Target sequence: MTPAEIAALMREITEVDEIGVDDDFFHAGGKSWDALSLLVILAERSDVKLSLLDVFHTRTPSRLADLIAHRSVTER

Starting nanobody sequence: QVQLVESGGGLVQAEGSLRLSCLVSGDISSNYVLGWYRQAPGKQREFVARIFPGDITGYADSVRGRFTISKDNSKKTLYLQMGSLQPEDTAVYYCRLIGPSFYWGQGTQVTVSS

This is the structural model for those sequences.
Amino acid sequence: MTPAEIAALMREITEVDEIGVDDDFFHAGGKSWDALSLLVILAERSDVKLSLLDVFHTRTPSRLADLIAHRSVTER
Amino acid sequence: QVQLVESGGGLVQAEGSLRLSCLVSGDISSNYVLGWYRQAPGKQREFVARIFPGDITGYADSVRGRFTISKDNSKKTLYLQMGSLQPEDTAVYYCRLIGPSFYWGQGTQVTVSS
């Protein structure tokens, strides 16, 4: 998953058009329900396990993409 | 492809009840989120309720305690039970699927008269 792909998912879920790859999902208008919806989608698109805390700690598409990439290498 | 078809809308008196249905058809992956949204005249579309895998539910503050989202997997149907309806609940109600792709239904009109 790239930062751009994650940002696009966040925009679709929240209907907030201005979420970029370095924007804080929650400051941009994302709610806990939106974060949970994002996790459902990401679980279908990646082999890595993610939690709501992972979204809270990373906050941005770029940092979440980095976390996913790191876990993909270490969880083989 | 997935198709979403809403039904159950109509005219109802204030304090009345309605149940909306959304039939989900097509090729569906194992995990997805279903929800209800609504759009009143002159307003932006707003979130009403979502149901997640494992039957976890969430509601907008304006409908909490009055509306109940549920689903019947055997009938592939999402429901919104609406109680204590008020004129401000008047809107077109949309079903939404959030998954590998995103889908909207065409909407069903709910009109609550005073």

The target is a carrier domain-containing protein from Actinomycetes. The site is mostly helical: Glu12 and Ile13, with Glu15 in a nearby loop, and a stretch from Ser32 to Arg45 that mixes hydrophobic residues (Trp33, Leu36, Val40, Ile41) with polar and charged ones (Asp34, Ser37, Glu44). Every structure and binding effect described here is computed, not measured.

Numbering is sequential along each chain rather than following an antibody scheme. All swaps are in the nanobody, and each variant is compared with the baseline, the best design up to that point.

Here's the takeaway for Phe52→Tyr: predicted binding deteriorates. In CDR2, Phe52 packs against the target's Trp33, Leu36 and Ser37. Tyrosine adds a hydroxyl and a hydrogen bond to the Trp33 backbone, but stops packing on that residue. The new bond may not repay the cost of burying a polar group.

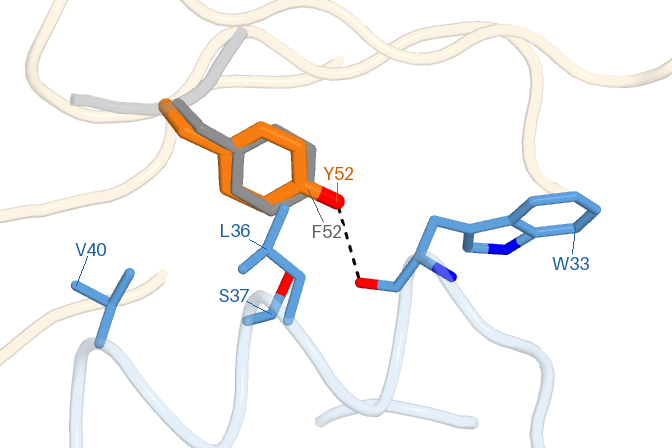
Phe52→Tyr beside target Trp33, Leu36, Ser37 and Val40, with the old side chain gray, the new one orange and the target's residues blue. The close-ups each come from a single predicted structure, whose polar contacts are dashed; the text counts only contacts that most of the models share.

Due to Tyr32→Asp + Arg96→Lys, the modelled interaction is badly undermined, and no reliable pose emerges. Tyr32 in CDR1 only grazes the target's Val40, whereas Arg96 in CDR3 engages target Glu12 through a salt bridge and a backbone hydrogen bond. Lysine keeps the charge but has less reach and fewer donors, a plausible problem, though the added aspartate could also matter.

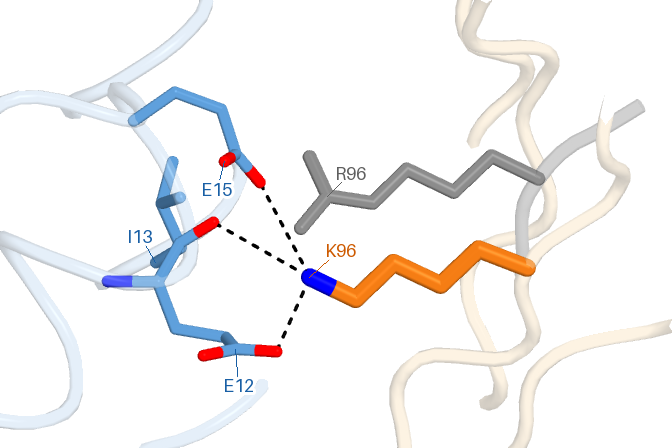
Arg96→Lys near target Glu12, Ile13 and Glu15.

My guess is that Val33→Ala + Pro100→Arg leaves predicted binding unchanged. Alanine gives up most of valine's CDR1 packing on the target's Ser37 and Val40. In CDR3, Arg100 keeps the backbone hydrogen bond to target Arg45, while packing on Glu44 and bonding to its backbone. The binder's Ser29 and Asn31 also gain contacts with Glu44. A loss and a gain may be cancelling.

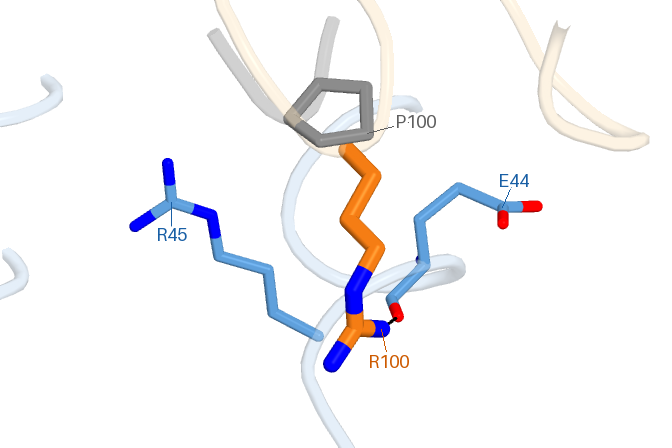
Pro100→Arg near target Glu44 and Arg45.

For Arg96→Trp, the takeaway is that predicted binding deteriorates sharply. The nanobody no longer has a dependable placement. A rigid, uncharged indole is a poor substitute for arginine's flexible arm and its bonds to target Glu12, so this acidic corner probably needs that shape or chemistry.

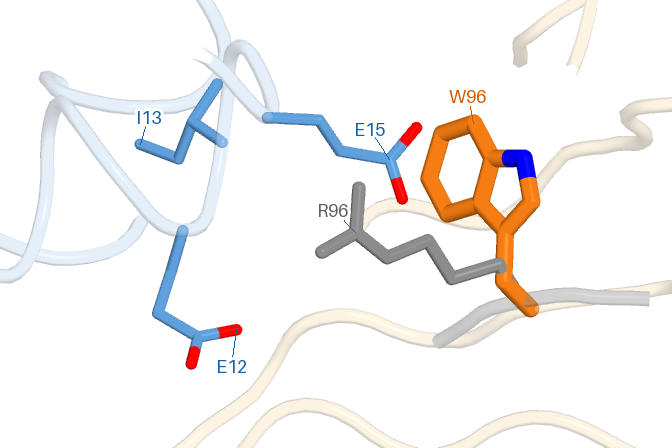
Arg96→Trp laid onto the earlier design's pose, near target Glu12, Ile13 and Glu15.

With Phe52→Tyr + Ile98→Lys, the computed interaction is severely undermined, leaving the pose uncertain. Ile98 in CDR3 normally rests on the target's Ile41, and a charge suits that hydrophobic contact poorly. Tyr52 alone does less harm, which suggests that lysine adds to the damage.

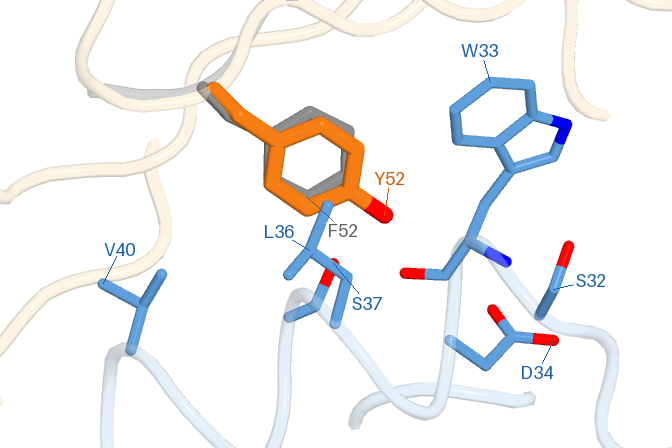
Phe52→Tyr laid onto the earlier design's pose, near target Trp33, Leu36, Ser37 and Val40.

I expect Asn31→Gly + Phe102→Trp to weaken binding greatly, as the model finds no convincing complex. Glycine removes the CDR1 side chain that packs on and hydrogen-bonds to target Glu44. Tryptophan enlarges a CDR3 ring already lying against the target's Leu9, Glu12, Ile13 and Ile41. A looser loop or crowding could each be responsible.

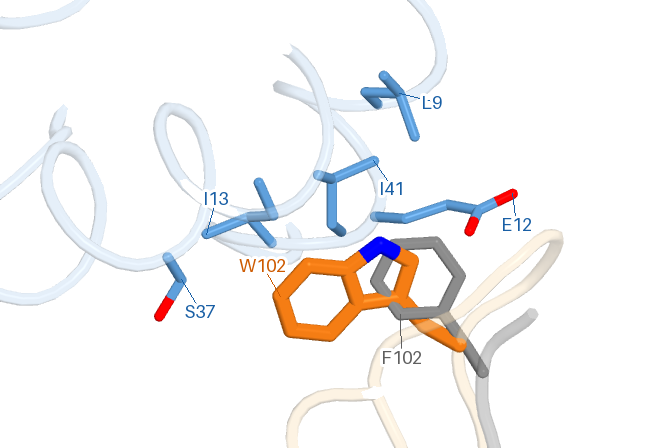
Phe102→Trp among target Leu9, Glu12, Ile13, Ser37 and Ile41.

Here's the takeaway for Ser30→Asp + Phe52→Leu: predicted binding falls steeply, with no trustworthy pose. Ser30 in CDR1 hydrogen-bonds to the target's Glu44, which an aspartate might repel. Leucine, meanwhile, removes the flat ring that meets target Trp33. This variant cannot separate the two effects.

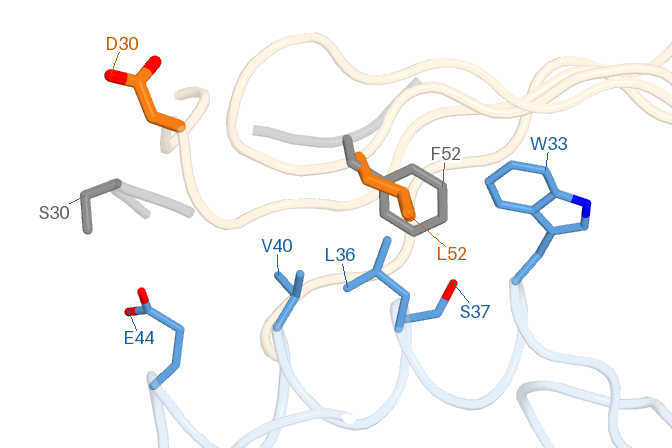
Ser30→Asp + Phe52→Leu laid onto the earlier design's pose, near target Trp33, Leu36, Ser37, Val40 and Glu44.

After Tyr32→Ile, the modelled interaction is essentially undisturbed. Tyrosine's faint touch on the target's Val40 disappears, and isoleucine makes no lasting contact. The ring evidently contributes little to the interface.

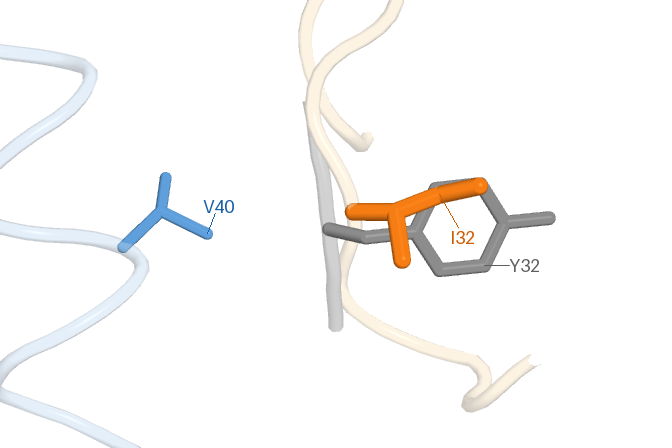
Tyr32→Ile near target Val40.

My guess is that Pro53→Leu weakens predicted binding dramatically. Pro53 in CDR2 packs on the target's Val40, and with leucine the pose becomes unreliable. Both residues are hydrophobic, so proline's compactness, or its restraint on the loop backbone, is probably what counts.

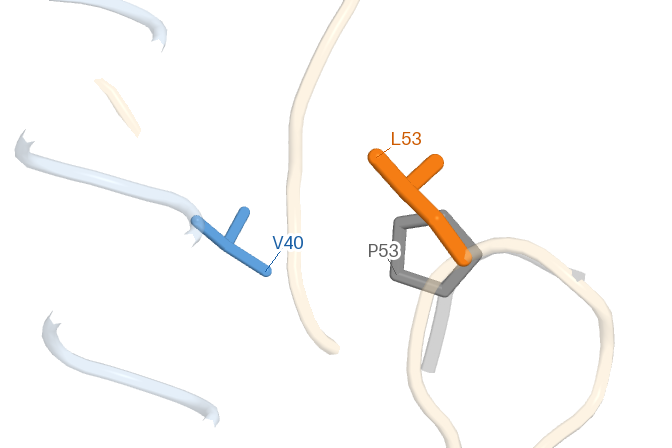
Pro53→Leu near target Val40.

The takeaway for Asn31→Phe + Phe52→Tyr is a large drop in predicted binding. No well-defined complex remains to inspect. Phenylalanine cannot reproduce asparagine's side-chain hydrogen bonding beside target Glu44, and its bulk may compound the penalty already seen with Tyr52.

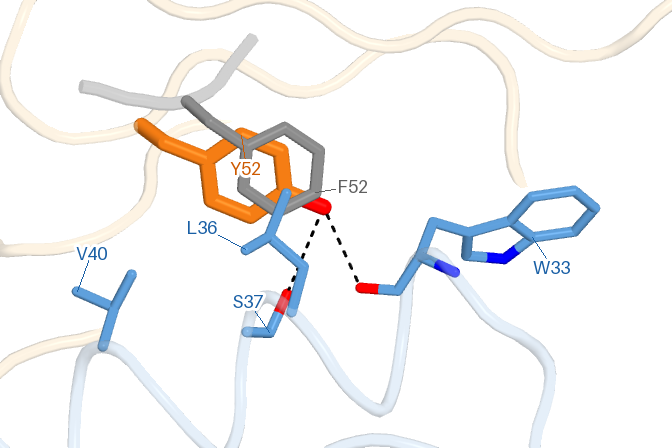
Phe52→Tyr near target Trp33, Leu36, Ser37 and Val40.

Due to Ser101→Asp + Phe102→Ile, the predicted interaction is reinforced. Ser101 in CDR3 has no steady partner, but aspartate forms a salt bridge with the target's Arg45. Ile102 gives up target Leu9 while keeping Glu12, Ile13 and Ile41.

Other binder residues adjust: Arg50 now packs on target Trp33 and Pro100 on Glu44, while Val33 and Phe52 leave Ser37 and Arg96 loses its salt bridge to Glu12. The new charge pair is an appealing explanation, but neither swap is tested alone. Both enter the baseline.

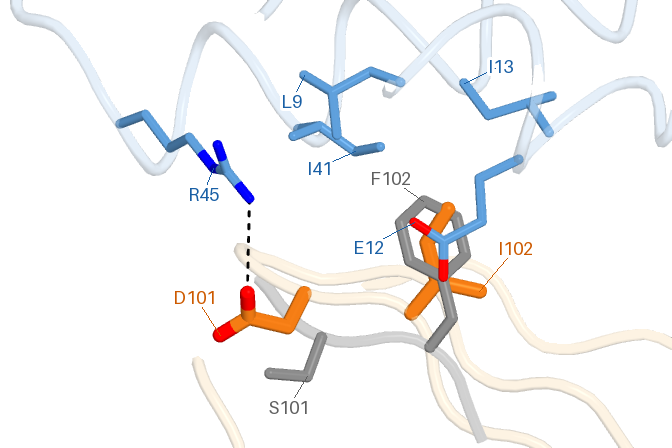
Ser101→Asp + Phe102→Ile near target Leu9, Glu12, Ile13, Ile41 and Arg45.

On this baseline, I expect Pro100→Arg to strengthen binding. Arginine keeps proline's packing on target Glu44 and the backbone bond to Arg45, then adds packing on Arg45 and a hydrogen bond to the Glu44 backbone. The binder's Asn31 also gains a backbone bond to Glu44. The long side chain seems to fit well over this end of the helix. Its earlier neutral showing could reflect the accompanying Ala33 or the different CDR3 neighbors. Arg100 is carried forward.

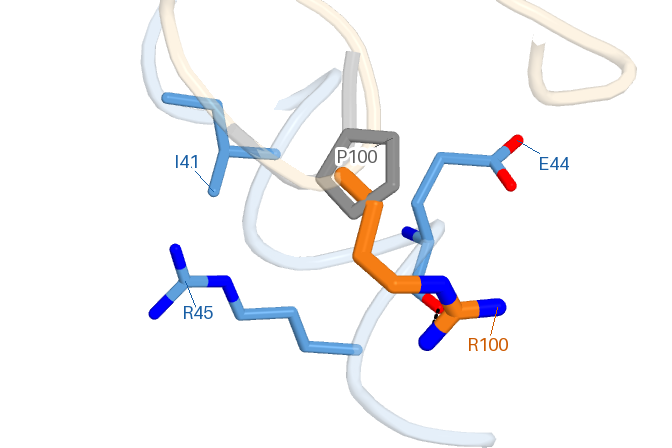
Pro100→Arg near target Ile41, Glu44 and Arg45.

Here's the takeaway for Asn31→Leu + Phe52→Tyr: computed binding deteriorates. Leu31 preserves the backbone bond to target Glu44 and adds packing there. Tyr52 keeps Trp33 and Leu36 and again bonds to the Trp33 backbone. These contacts do not explain the decline, although it agrees with tyrosine's earlier showing.

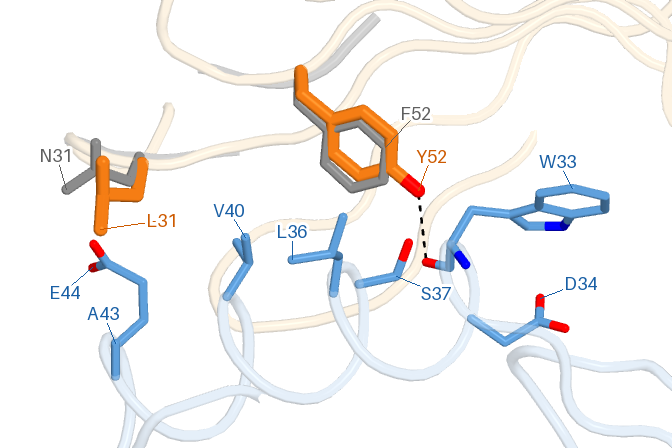
Asn31→Leu + Phe52→Tyr near target Trp33, Leu36, Val40 and Glu44.

Following Arg50→Lys, the predicted interaction is undisturbed. In this baseline, Arg50 of CDR2 packs on the target's Trp33. Lysine trades that for a salt bridge with Asp34 and a hydrogen bond to Ser37, and the binder's Asn31 packs on Glu44. The exchange looks roughly even, perhaps because polar groups must shed water to pair up. The baseline keeps arginine.

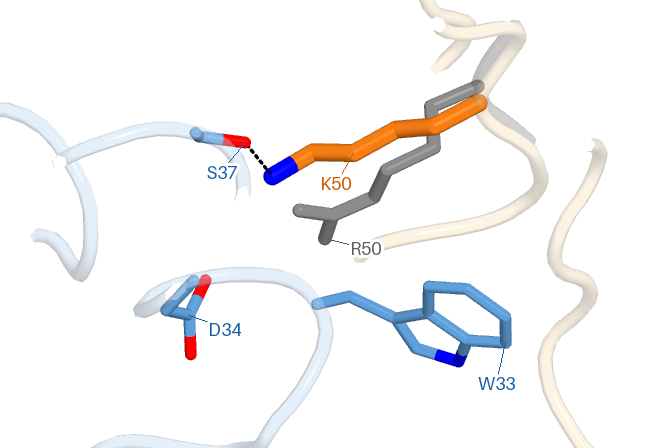
Arg50→Lys near target Trp33, Asp34 and Ser37.

My guess is that Ser29→Thr + Arg50→Leu leaves modelled binding about the same. In CDR1, threonine packs on target Glu44 as serine does, though the binder's Asn31 loses its backbone bond there. Leucine takes over arginine's packing on Trp33, suggesting that a charge at position 50 is dispensable in this setting.

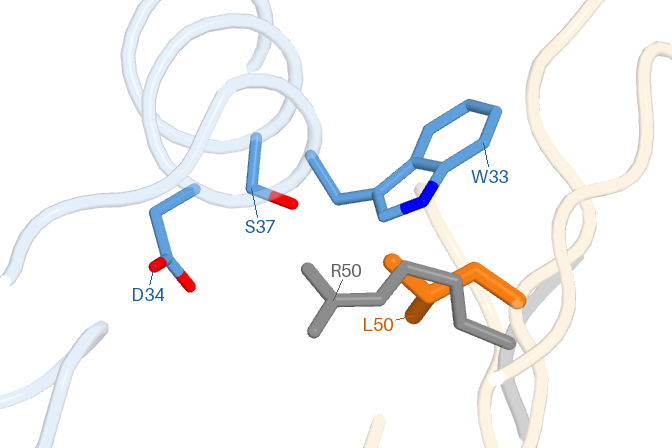
Arg50→Leu near target Trp33, Asp34 and Ser37.

For Arg50→Lys + Gly58→Phe, the takeaway is that predicted binding improves. Gly58 in CDR2 makes no steady contact, whereas phenylalanine packs on the target's Trp33 and Leu36. Lys50 now combines Trp33 packing with its bonds to Asp34 and Ser37, and the binder's Phe52 regains Ser37. Since lysine alone is neutral on the same baseline, the gain probably comes from the new ring covering hydrophobic surface, possibly with lysine's help. Both swaps join the baseline.

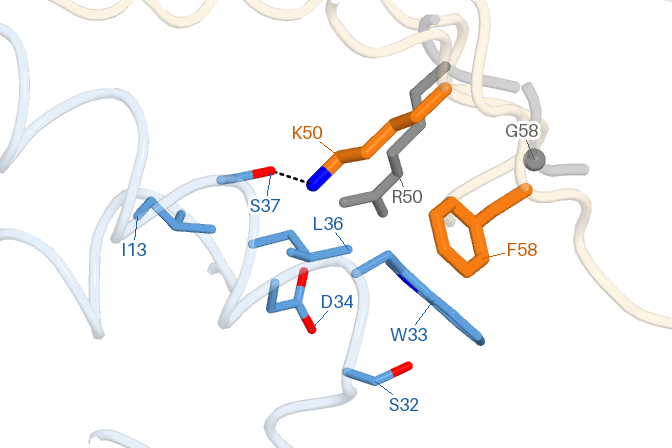
Arg50→Lys + Gly58→Phe near target Trp33, Asp34, Leu36 and Ser37.

Due to Phe52→Leu, the computed interaction is heavily undermined. Leucine holds on to target Leu36 but loses Trp33 and Ser37. The binder's Pro53 gains packing on Val40, yet across the interface Arg96 loses its bond to the Glu12 backbone and Ile98 leaves Ser37. The aromatic ring may therefore help seat the whole nanobody.

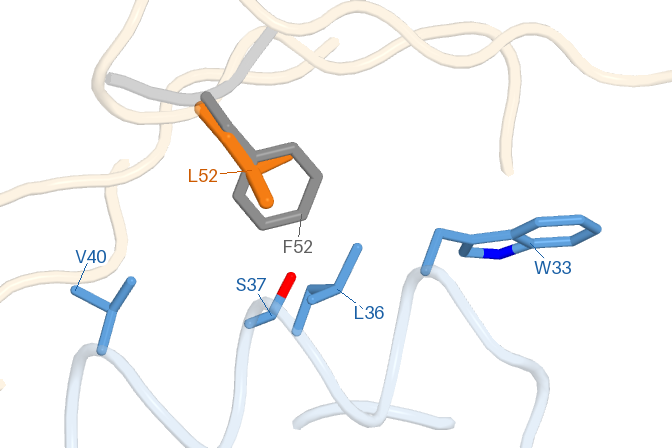
Phe52→Leu near target Trp33, Leu36, Ser37 and Val40.

I expect Ser30→Ile to leave binding unchanged. In this baseline, serine only brushes the target's Glu44, and isoleucine does likewise. The extra hydrophobic bulk apparently finds nothing to cover, and Ser30 stays.

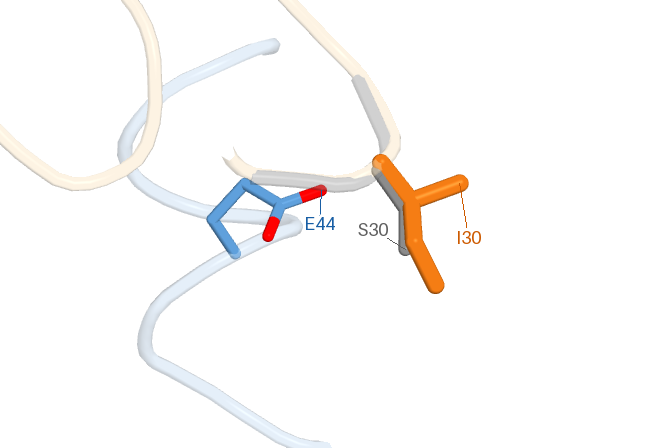
Ser30→Ile near target Glu44.

The best design overall carries Arg50→Lys + Gly58→Phe + Pro100→Arg + Ser101→Asp + Phe102→Ile. It is predicted to bind far better than the starting nanobody, with a confidently modelled interface.

Final nanobody sequence: QVQLVESGGGLVQAEGSLRLSCLVSGDISSNYVLGWYRQAPGKQREFVAKIFPGDITFYADSVRGRFTISKDNSKKTLYLQMGSLQPEDTAVYYCRLIGRDIYWGQGTQVTVSS

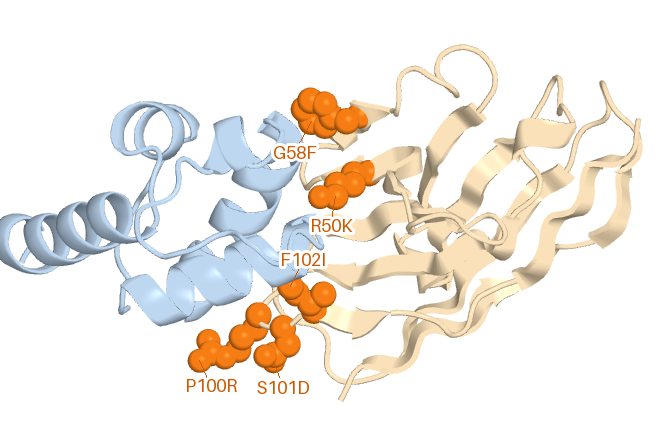
The whole final complex, with the target pale blue, the binder pale orange and the side chains that differ from the start as orange spheres.

The predictions favor a binder that covers the target's Trp33 and Leu36 with aromatic rings: phenylalanine at 52 and 58, alongside framework Phe47 on Trp33. Position 50 is more forgiving, with lysine able to reach target Asp34 and Ser37. Compact hydrophobic residues suit the middle of the site, with the binder's Val33 near target Val40, Ile98 and Ile102 on Ile41, and proline kept at 53.

Around that core, the models favor polar partners. The binder's Arg96 bonds to the backbone of target Glu12 and Ile13, and its framework Arg45 pairs with target Glu15. At the other end, the binder's Asn31 and Arg100 hold target Glu44, while Asp101 pairs with target Arg45. Peripheral positions 30 and 32 each tolerate isoleucine without benefit.

The predictions argue against tyrosine or leucine at 52, leucine at 53 and tryptophan at 96. Aspartate at 30 or 32, glycine, leucine or phenylalanine at 31, lysine at 96 or 98 and tryptophan at 102 also deserve caution, though each appears only in a losing pair. Above all, the models favor side chains that fit the surface closely, since an extra hydrogen bond or salt bridge does not by itself ensure stronger predicted binding.